# Around an arginine: designing a binder for a YkgJ family cysteine cluster protein

An arginine stands out at this site. It is long and positively charged, on a helix of the target beside a mostly greasy surface, and two of the binder's tyrosines lie against it. The target is a YkgJ family cysteine cluster protein from Desulfurococcaceae, and the binder is an 89-residue minibinder. Everything here, structures and verdicts alike, is a model's view of the interface and not a laboratory result.

Target sequence: MMRLAYKLSFVNFGDICSSCLQNCCKRFYSILLPDEEEEFNNVSFPIKTERGVIKCIGAYNGKQCPFLDENGRCTIYENRPLDCRLWPVMIYIDFKTRERIIYLDLECPAVRSGKIPVSIVKRIVEALKNLELSDEWLEKYTLAPWPNNLVEIGRFKK

Starting binder sequence: QNILKKILSFVNNDDPMDKLIEALYKYSKKYGYDIDDDDDLSDDLKFILYIIFYVRFSDDDDDNIEEDFEIFKKKFLKRFKEYKKKKKK

Structure prediction before any mutation:
Amino acid sequence: MMRLAYKLSFVNFGDICSSCLQNCCKRFYSILLPDEEEEFNNVSFPIKTERGVIKCIGAYNGKQCPFLDENGRCTIYENRPLDCRLWPVMIYIDFKTRERIIYLDLECPAVRSGKIPVSIVKRIVEALKNLELSDEWLEKYTLAPWPNNLVEIGRFKK
Amino acid sequence: QNILKKILSFVNNDDPMDKLIEALYKYSKKYGYDIDDDDDLSDDLKFILYIIFYVRFSDDDDDNIEEDFEIFKKKFLKRFKEYKKKKKK
Repeated sequence: MMRLAYKLSFVNFGDICSSCLQNCCKRFYSILLPDEEEEFNNVSFPIKTERGVIKCIGAYNGKQCPFLDENGRCTIYENRPLDCRLWPVMIYIDFKTRERIIYLDLECPAVRSGKIPVSIVKRIVEALKNLELSDEWLEKYTLAPWPNNLVEIGRFKK
Repeated sequence: QNILKKILSFVNNDDPMDKLIEALYKYSKKYGYDIDDDDDLSDDLKFILYIIFYVRFSDDDDDNIEEDFEIFKKKFLKRFKEYKKKKKK
């Protein structure tokens, strides 16, 4: 059971992402939690960071996510890893202060157009404040390469 | 009531407000969004600003959400215009 990711089972953007011309499952990969690695072992790939290797699934090396169907929908939607449920929200750890900083990625077309449901974004932020994410994982998540334009929408200490 | 205090605390604290202004200025330049003919934020900038406002300050029980957002937006707009002037050297 992917216990942490299921605390974000309320995240459903409906047709917003499947009809998006910049579908993220064609462009990006997601970072797996340790408790997600076994389930996705056959389709995951490693990404090197300054703090170690992380396991990912999704678009990589010119190929789209293996779970993206022809209609732009995820075939494992109800079983998505945590990171697939977060975007366009991200959470980083500040290496100096050890605070957790929650960001909104302004590169998401649904954010730019105002189509993204603000109440769902707020619920994601509140859920992140209550998730038990390890500092070790967050350090790797923070250091993973990502082309982004982020704005802070919250911060907290564990 | 508490929402207004949170807004005023945020807009009077230079560091988080400066970071917000910088992020949205970068975006305005990238996508060509700007101040509209009515001396207000373009709709695209307003949408992004509203998301940030809602997530940071509002709750579902805010009966004055439109007024609270207008206060936040006016404070942001003033600082955003000042920042734009400083970038014209």

The arginine is Arg112. Binder residues discussed here are numbered below 90, and the target residues they touch above 100. Binder helix 2 brings Tyr27 and Tyr31 to Arg112, Lys30 to Glu107 and Ala23 to Val151. Binder helix 3 lays Phe47, Ile51, Tyr54 and Val55 along a hydrophobic strip that includes Val118 and Val121, while Arg56 reaches Glu152. Each design below changes the parent sequence, which is the best design so far.

## Y31S + V55D

Is Y31S plus V55D, one replacement on each binder helix, bad news for binding?

Prediction: Yes, binding suffers badly, and the parent sequence stays. Tyr31 hydrogen-bonds to Glu107 and Arg112, and Val55 sits among Val121, Val125, Ile153 and Lys122. The variant has no reliable predicted pose, so its new contacts are unknown. A charged aspartate probably suits that greasy pocket poorly, but the pair cannot be separated.

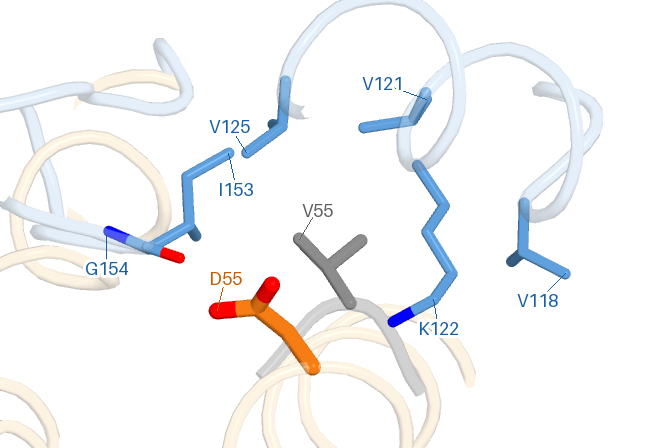
V55D, with the old side chain gray, the new one orange and target residues including Val121, Val125 and Ile153 blue, laid onto the earlier design's pose. Only one of the repeated predictions is pictured each time, with dashes for its possible hydrogen bonds; the text counts only contacts that most of the models share.

## A23V

Does the A23V variant bind the target more tightly or more loosely than the parent sequence?

Prediction: Much more loosely, so the alanine stays. Ala23, on helix 2, rests against the target's Val151. Valine is just as greasy but bulkier, and the model finds no dependable pose for it. Lack of room is a reasonable inference, though there are no new contacts to confirm it.

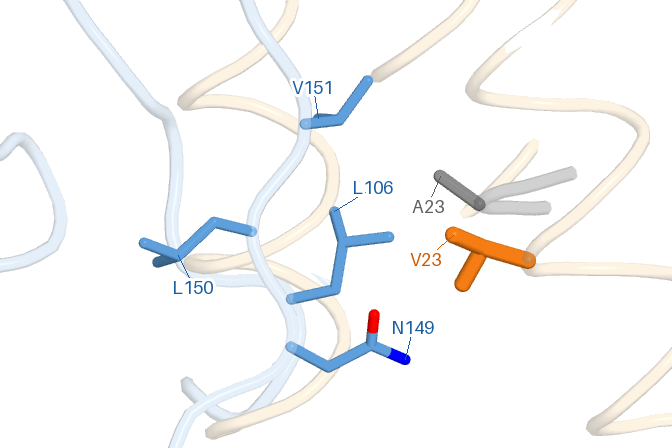
A23V near the target's Leu150 and Val151, laid onto the earlier design's pose.

## I51L

In which direction does I51L, in the middle of helix 3, push binding?

Prediction: Upward, and the leucine joins the parent sequence. Ile51 touches Leu104, Val111, Ile116 and Val118. Leu51 keeps Leu104 and Val118, gives up the other two and gains Val121. Nearby, Phe47 now reaches Ile116 and Val118. The two side chains are equally greasy and equal in size, so the benefit probably comes from shape.

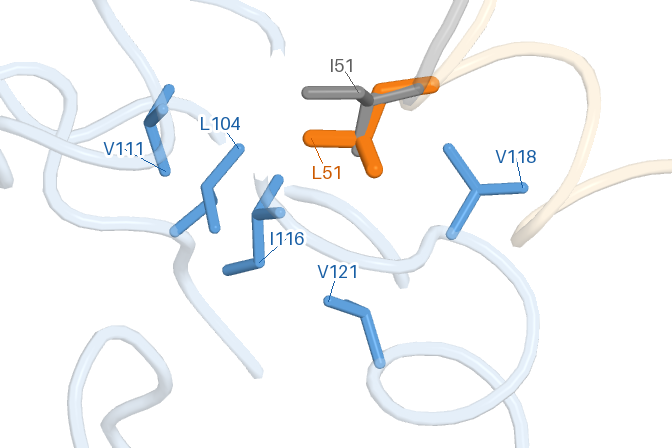
I51L among the target's Leu104, Val118 and Val121.

## F47Y + Y54E

Does combining F47Y with Y54E, both on helix 3, make the binder bind better?

Prediction: No, it binds far worse, and neither replacement is kept. Tyr47 still touches Gly114, and its side chain hydrogen-bonds to the backbone of Ile116. Glu54 keeps only Val118, where Tyr54 also covers Ser119 and Lys122 and makes a backbone hydrogen bond to Lys122. The lost aromatic surface at 54 may matter, but this pair alone cannot assign the blame.

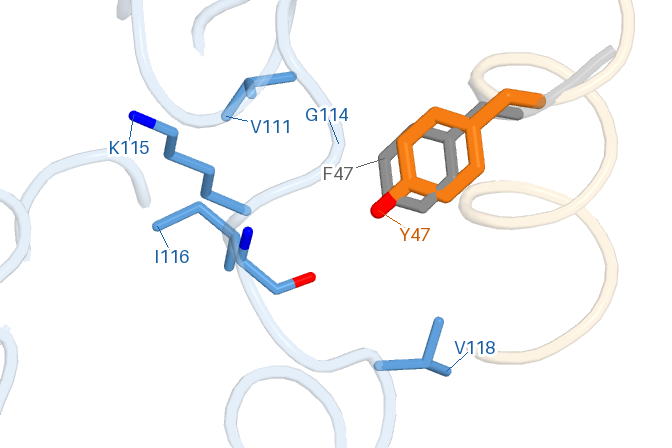
F47Y near the target's Gly114 and Ile116.

## F47Y + R56Y

Say F47Y is paired with R56Y instead. Gain, loss, or no real change?

Prediction: Loss, so the parent sequence stands. Arg56 hydrogen-bonds through its side chain to the backbone of Glu152 and also forms a salt bridge with that residue. Tyr56 keeps the backbone hydrogen bond, adds one to Glu152 itself and spreads over Ile153 and Gly154. What it lacks is positive charge, a plausible cost beside an acidic residue, though F47Y is changed too.

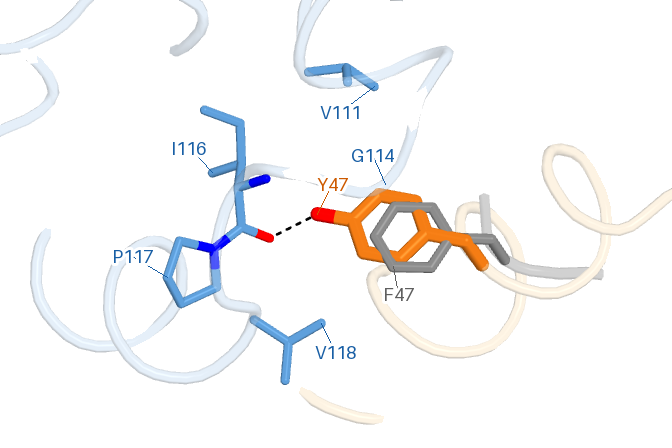
F47Y near the target's Val111, Gly114, Ile116 and Val118.

## Y54E

Is Y54E on its own bad news for binding?

Prediction: Yes, binding suffers, and the tyrosine stays. Glu54 gains a salt bridge with the target's Lys122 and still touches Val118. It loses Ser119, and the backbone hydrogen bonds from positions 54, 55 and 58 to Lys122 all disappear. One new charge pair apparently does not repay the loss of a broad aromatic ring.

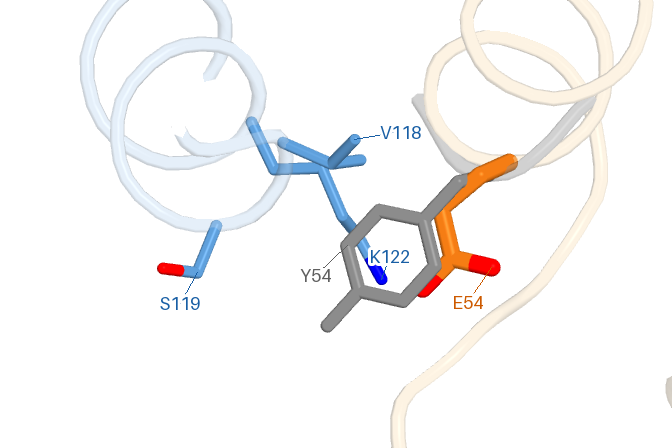
Y54E beside the target's Val118, Ser119 and Lys122.

## F47W + Y54W

Does a binder carrying both F47W and Y54W hold the target more tightly or more loosely?

Prediction: Far more loosely, and both tryptophans are dropped. Trp47 hydrogen-bonds to the backbone of Val111 but loses Ile116. Trp54 still covers Val118, Ser119 and Lys122, without the backbone hydrogen bond to Lys122. Val55 also loses Val125. The added bulk may disturb its surroundings, but the design does not show which tryptophan costs more.

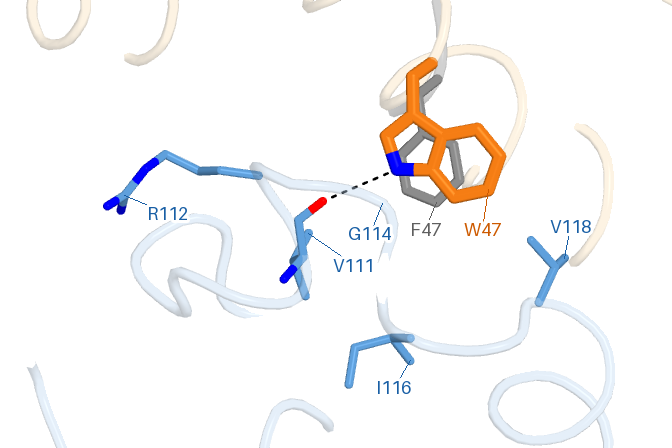
F47W near the target's Val111, Gly114 and Val118.

## Y27L + I52E

In which direction does Y27L plus I52E push binding?

Prediction: Sharply downward, so both original residues remain. Tyr27, on helix 2, covers Leu106 and Arg112; Ile52, on helix 3, meets Val151. No trustworthy pose emerges for the variant. A glutamate facing a valine is a likely mismatch of charge and grease, but the loss of Tyr27's ring could contribute as well.

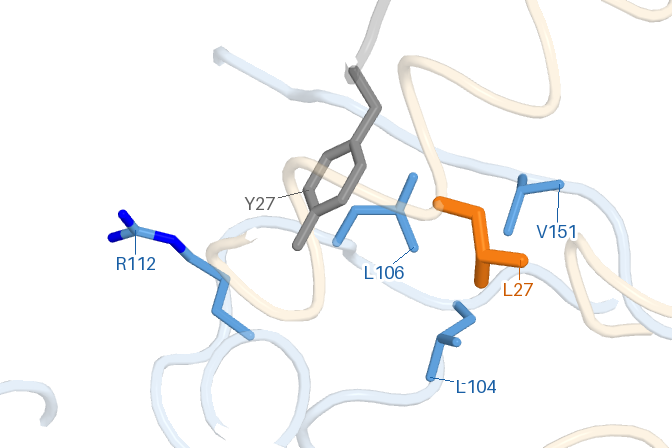
Y27L near the target's Leu106 and Arg112, laid onto the earlier design's pose.

## F47V

Does F47V make the binder bind the target better?

Prediction: No, binding stays about the same, and the phenylalanine is kept. Phe47 lies on Gly114, Ile116 and Val118. The smaller Val47 makes only light contact with Val111, Arg112, Ser113 and Gly114. Meanwhile Tyr31 gains a hydrogen bond to Arg112, which may offset part of the lost surface.

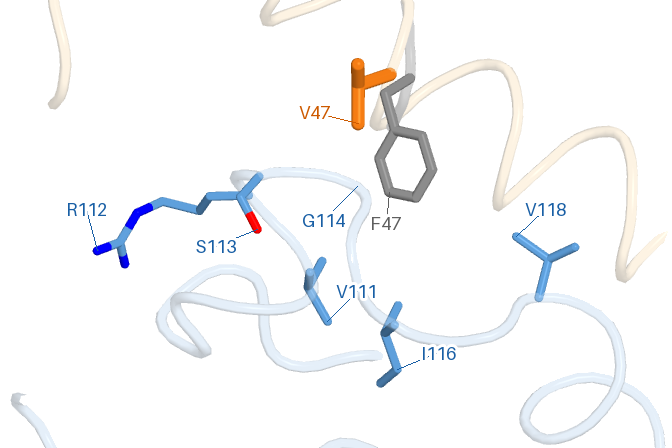
F47V near the target's Gly114, Ile116 and Val118.

## Y31F

Say Y31F goes into the binder alone. Gain, loss, or no real change?

Prediction: Loss, and a large one; the tyrosine stays. Tyr31 rests on Glu107 and Arg112 and hydrogen-bonds to Glu107. Phenylalanine keeps the ring but has no hydroxyl, so that hydrogen bond cannot form. Without a dependable pose for the variant, the contacts do not explain why so small a change should cost so much.

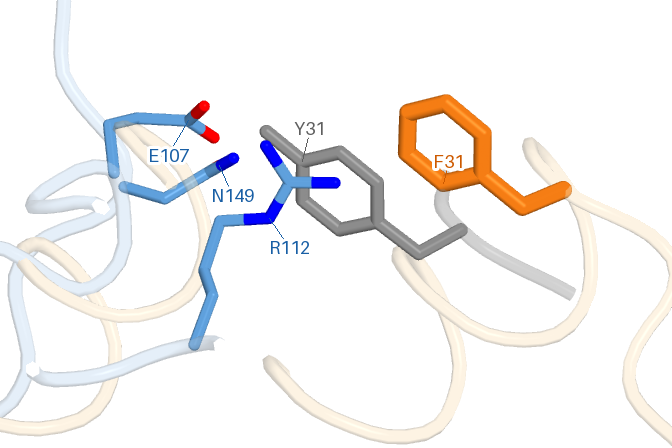
Y31F near the target's Glu107 and Arg112, laid onto the earlier design's pose.

## V55I + R56K

Is the pair V55I and R56K, neighbors on helix 3, bad news for binding?

Prediction: Yes, very bad news, and neither is carried forward. Both replacements are conservative: isoleucine stays greasy, and lysine stays positive beside Glu152. Yet the model reaches no confident pose. Since charge is preserved, side-chain size or shape is the likelier problem, at one position or both.

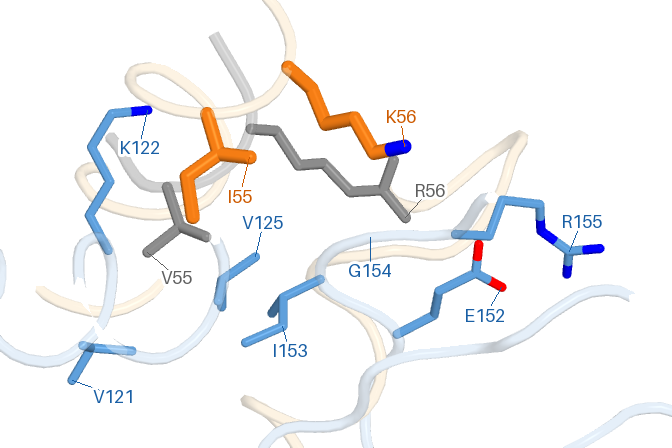
V55I and R56K near the target's Val121, Val125 and Glu152, laid onto the earlier design's pose.

## R56D

Does the R56D variant bind more tightly or more loosely than the parent sequence?

Prediction: Much more loosely, so Arg56 stays. Arginine forms a salt bridge with the target's Glu152; aspartate is negative, like Glu152 itself. Repulsion between like charges is the natural inference, although no reliable pose is available to show it.

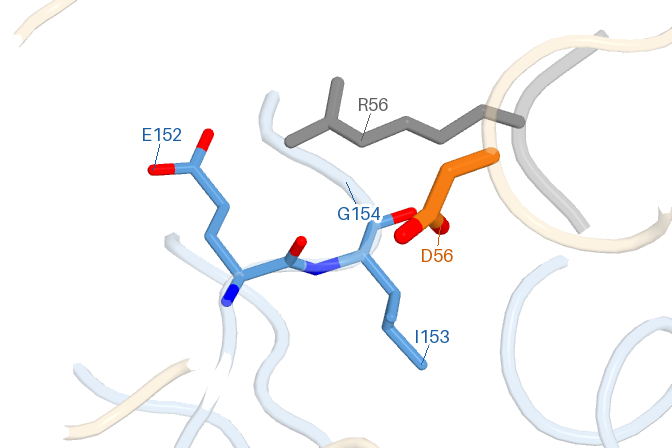
R56D near the target's Glu152, Ile153 and Gly154, laid onto the earlier design's pose.

## R56E

In which direction does R56E push binding?

Prediction: Steeply downward, and the arginine is kept again. This time there are contacts to read. The binder shifts on the target, and Glu56 touches only Ile153, with both the salt bridge and the hydrogen bond at Glu152 gone. Val55 also loses its backbone hydrogen bond to Lys122. A negative side chain is probably unwelcome here.

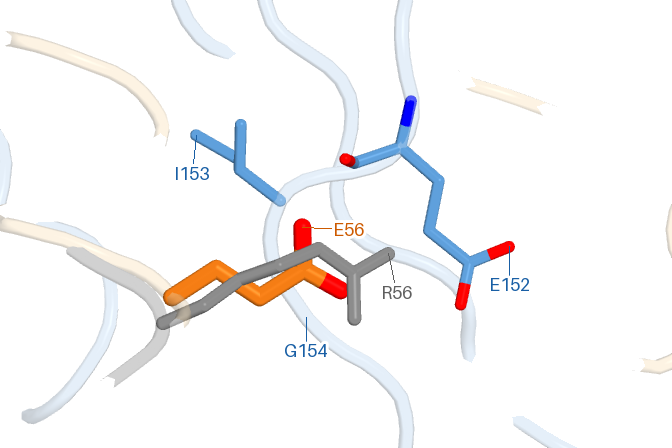
R56E near the target's Glu152, Ile153 and Gly154.

## Y54V + R56E

Does adding Y54V to R56E make the binder bind better than the parent sequence?

Prediction: No, it binds far worse, and both are discarded. Val54 reaches only Val118, Glu56 sits near the like-charged Glu152, and the binder shifts. The backbone hydrogen bonds from 54, 55 and 58 to Lys122 vanish. R56E alone already costs a great deal, so the share due to Y54V is unclear.

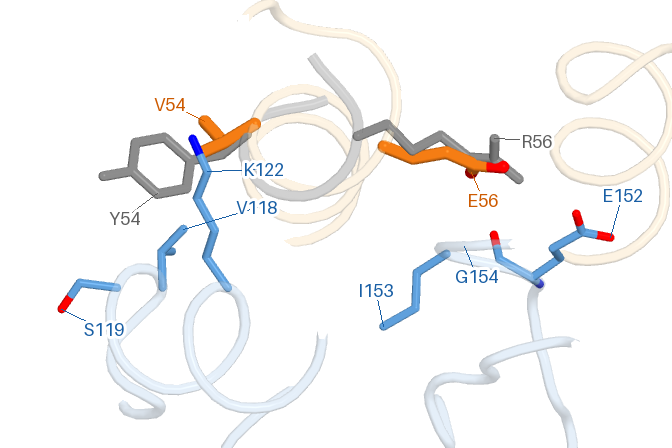
Y54V and R56E near the target's Val118, Lys122 and Glu152.

## F47Y

Say F47Y is the only replacement. Gain, loss, or no real change?

Prediction: No real change, so the parent sequence keeps Phe47. Tyr47 touches Gly114 and Val118, and its side chain hydrogen-bonds to the backbone of Ile116 in place of the greasy contact there. The exchange seems roughly even. It also suggests that the partner replacements account for most of the loss in the two earlier F47Y pairs.

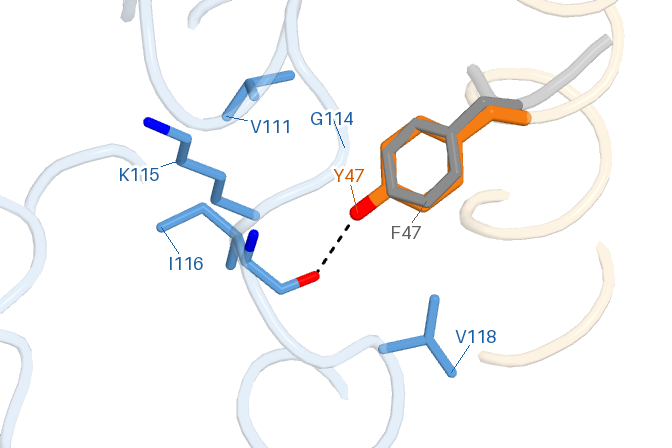
F47Y near the target's Gly114, Ile116 and Val118.

## Y31F + D44P

Is Y31F bad news for binding when D44P comes with it?

Prediction: No, good news: binding rises, and both replacements enter the parent sequence. Phe31 still lies on Glu107 and Arg112, without the hydrogen bond. Pro44, on helix 3, makes only slight contact with Arg112, as Asp44 does. Elsewhere, Tyr27's side chain hydrogen-bonds to the backbone of Leu106 and Tyr33 hydrogen-bonds to Arg112, while Val55 loses Ile153 and its backbone hydrogen bond. Y31F fails alone, so the combination matters, but the contacts do not say how proline helps.

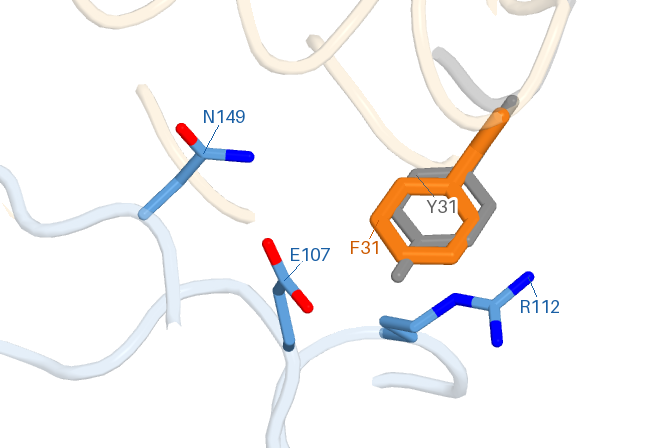
Y31F near the target's Glu107 and Arg112.

## A23S + I52V

Does the A23S plus I52V variant bind more tightly or more loosely?

Prediction: Neither; it binds about as well, and the parent sequence stays. Ser23 still meets Val151, and its side chain hydrogen-bonds to the backbone of Leu150. The shorter Val52 makes only light contact with Val151, Glu152 and Ile153. A small polar gain may balance a small greasy loss.

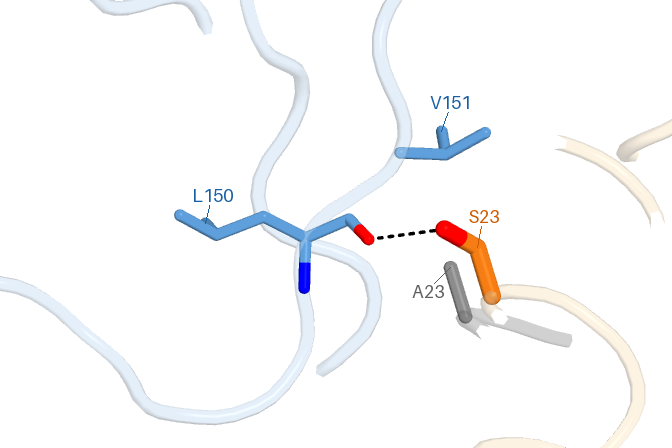
A23S near the target's Leu150 and Val151.

## The best design

The overall best carries I51L, Y31F and D44P, and is predicted to bind far better than the starting design.

Final binder sequence: QNILKKILSFVNNDDPMDKLIEALYKYSKKFGYDIDDDDDLSDPLKFILYLIFYVRFSDDDDDNIEEDFEIFKKKFLKRFKEYKKKKKK

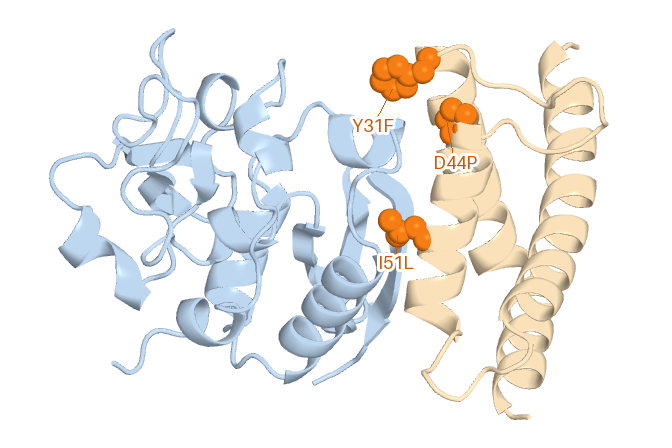
The whole final complex, with the target pale blue, the binder pale orange and the side chains that differ from the start shown as orange spheres.

## What this target wants from a binder

The predictions favor a greasy helix 3 lying along Leu104, Val118 and Val121. Leucine at 51 is preferred to isoleucine. Position 54 favors tyrosine over glutamate, and tryptophan and valine there appear only in losing pairs. Position 55 seems to want valine, though its alternatives are also tested only in pairs. Position 47 is forgiving: phenylalanine, tyrosine and valine score alike.

Position 56 favors arginine, which answers Glu152 with both charge and a hydrogen bond. Acidic residues there are the clearest thing to avoid, and tyrosine and lysine fare poorly in pairs.

On helix 2, position 23 wants something small: valine is costly, while serine is tolerated alongside I52V. An aromatic residue at 31 suits Glu107 and Arg112, but phenylalanine is favored only together with Pro44. Tyr27 and Ile52 look worth keeping, with less certainty, since losing both at once is costly and neither loss is tested alone.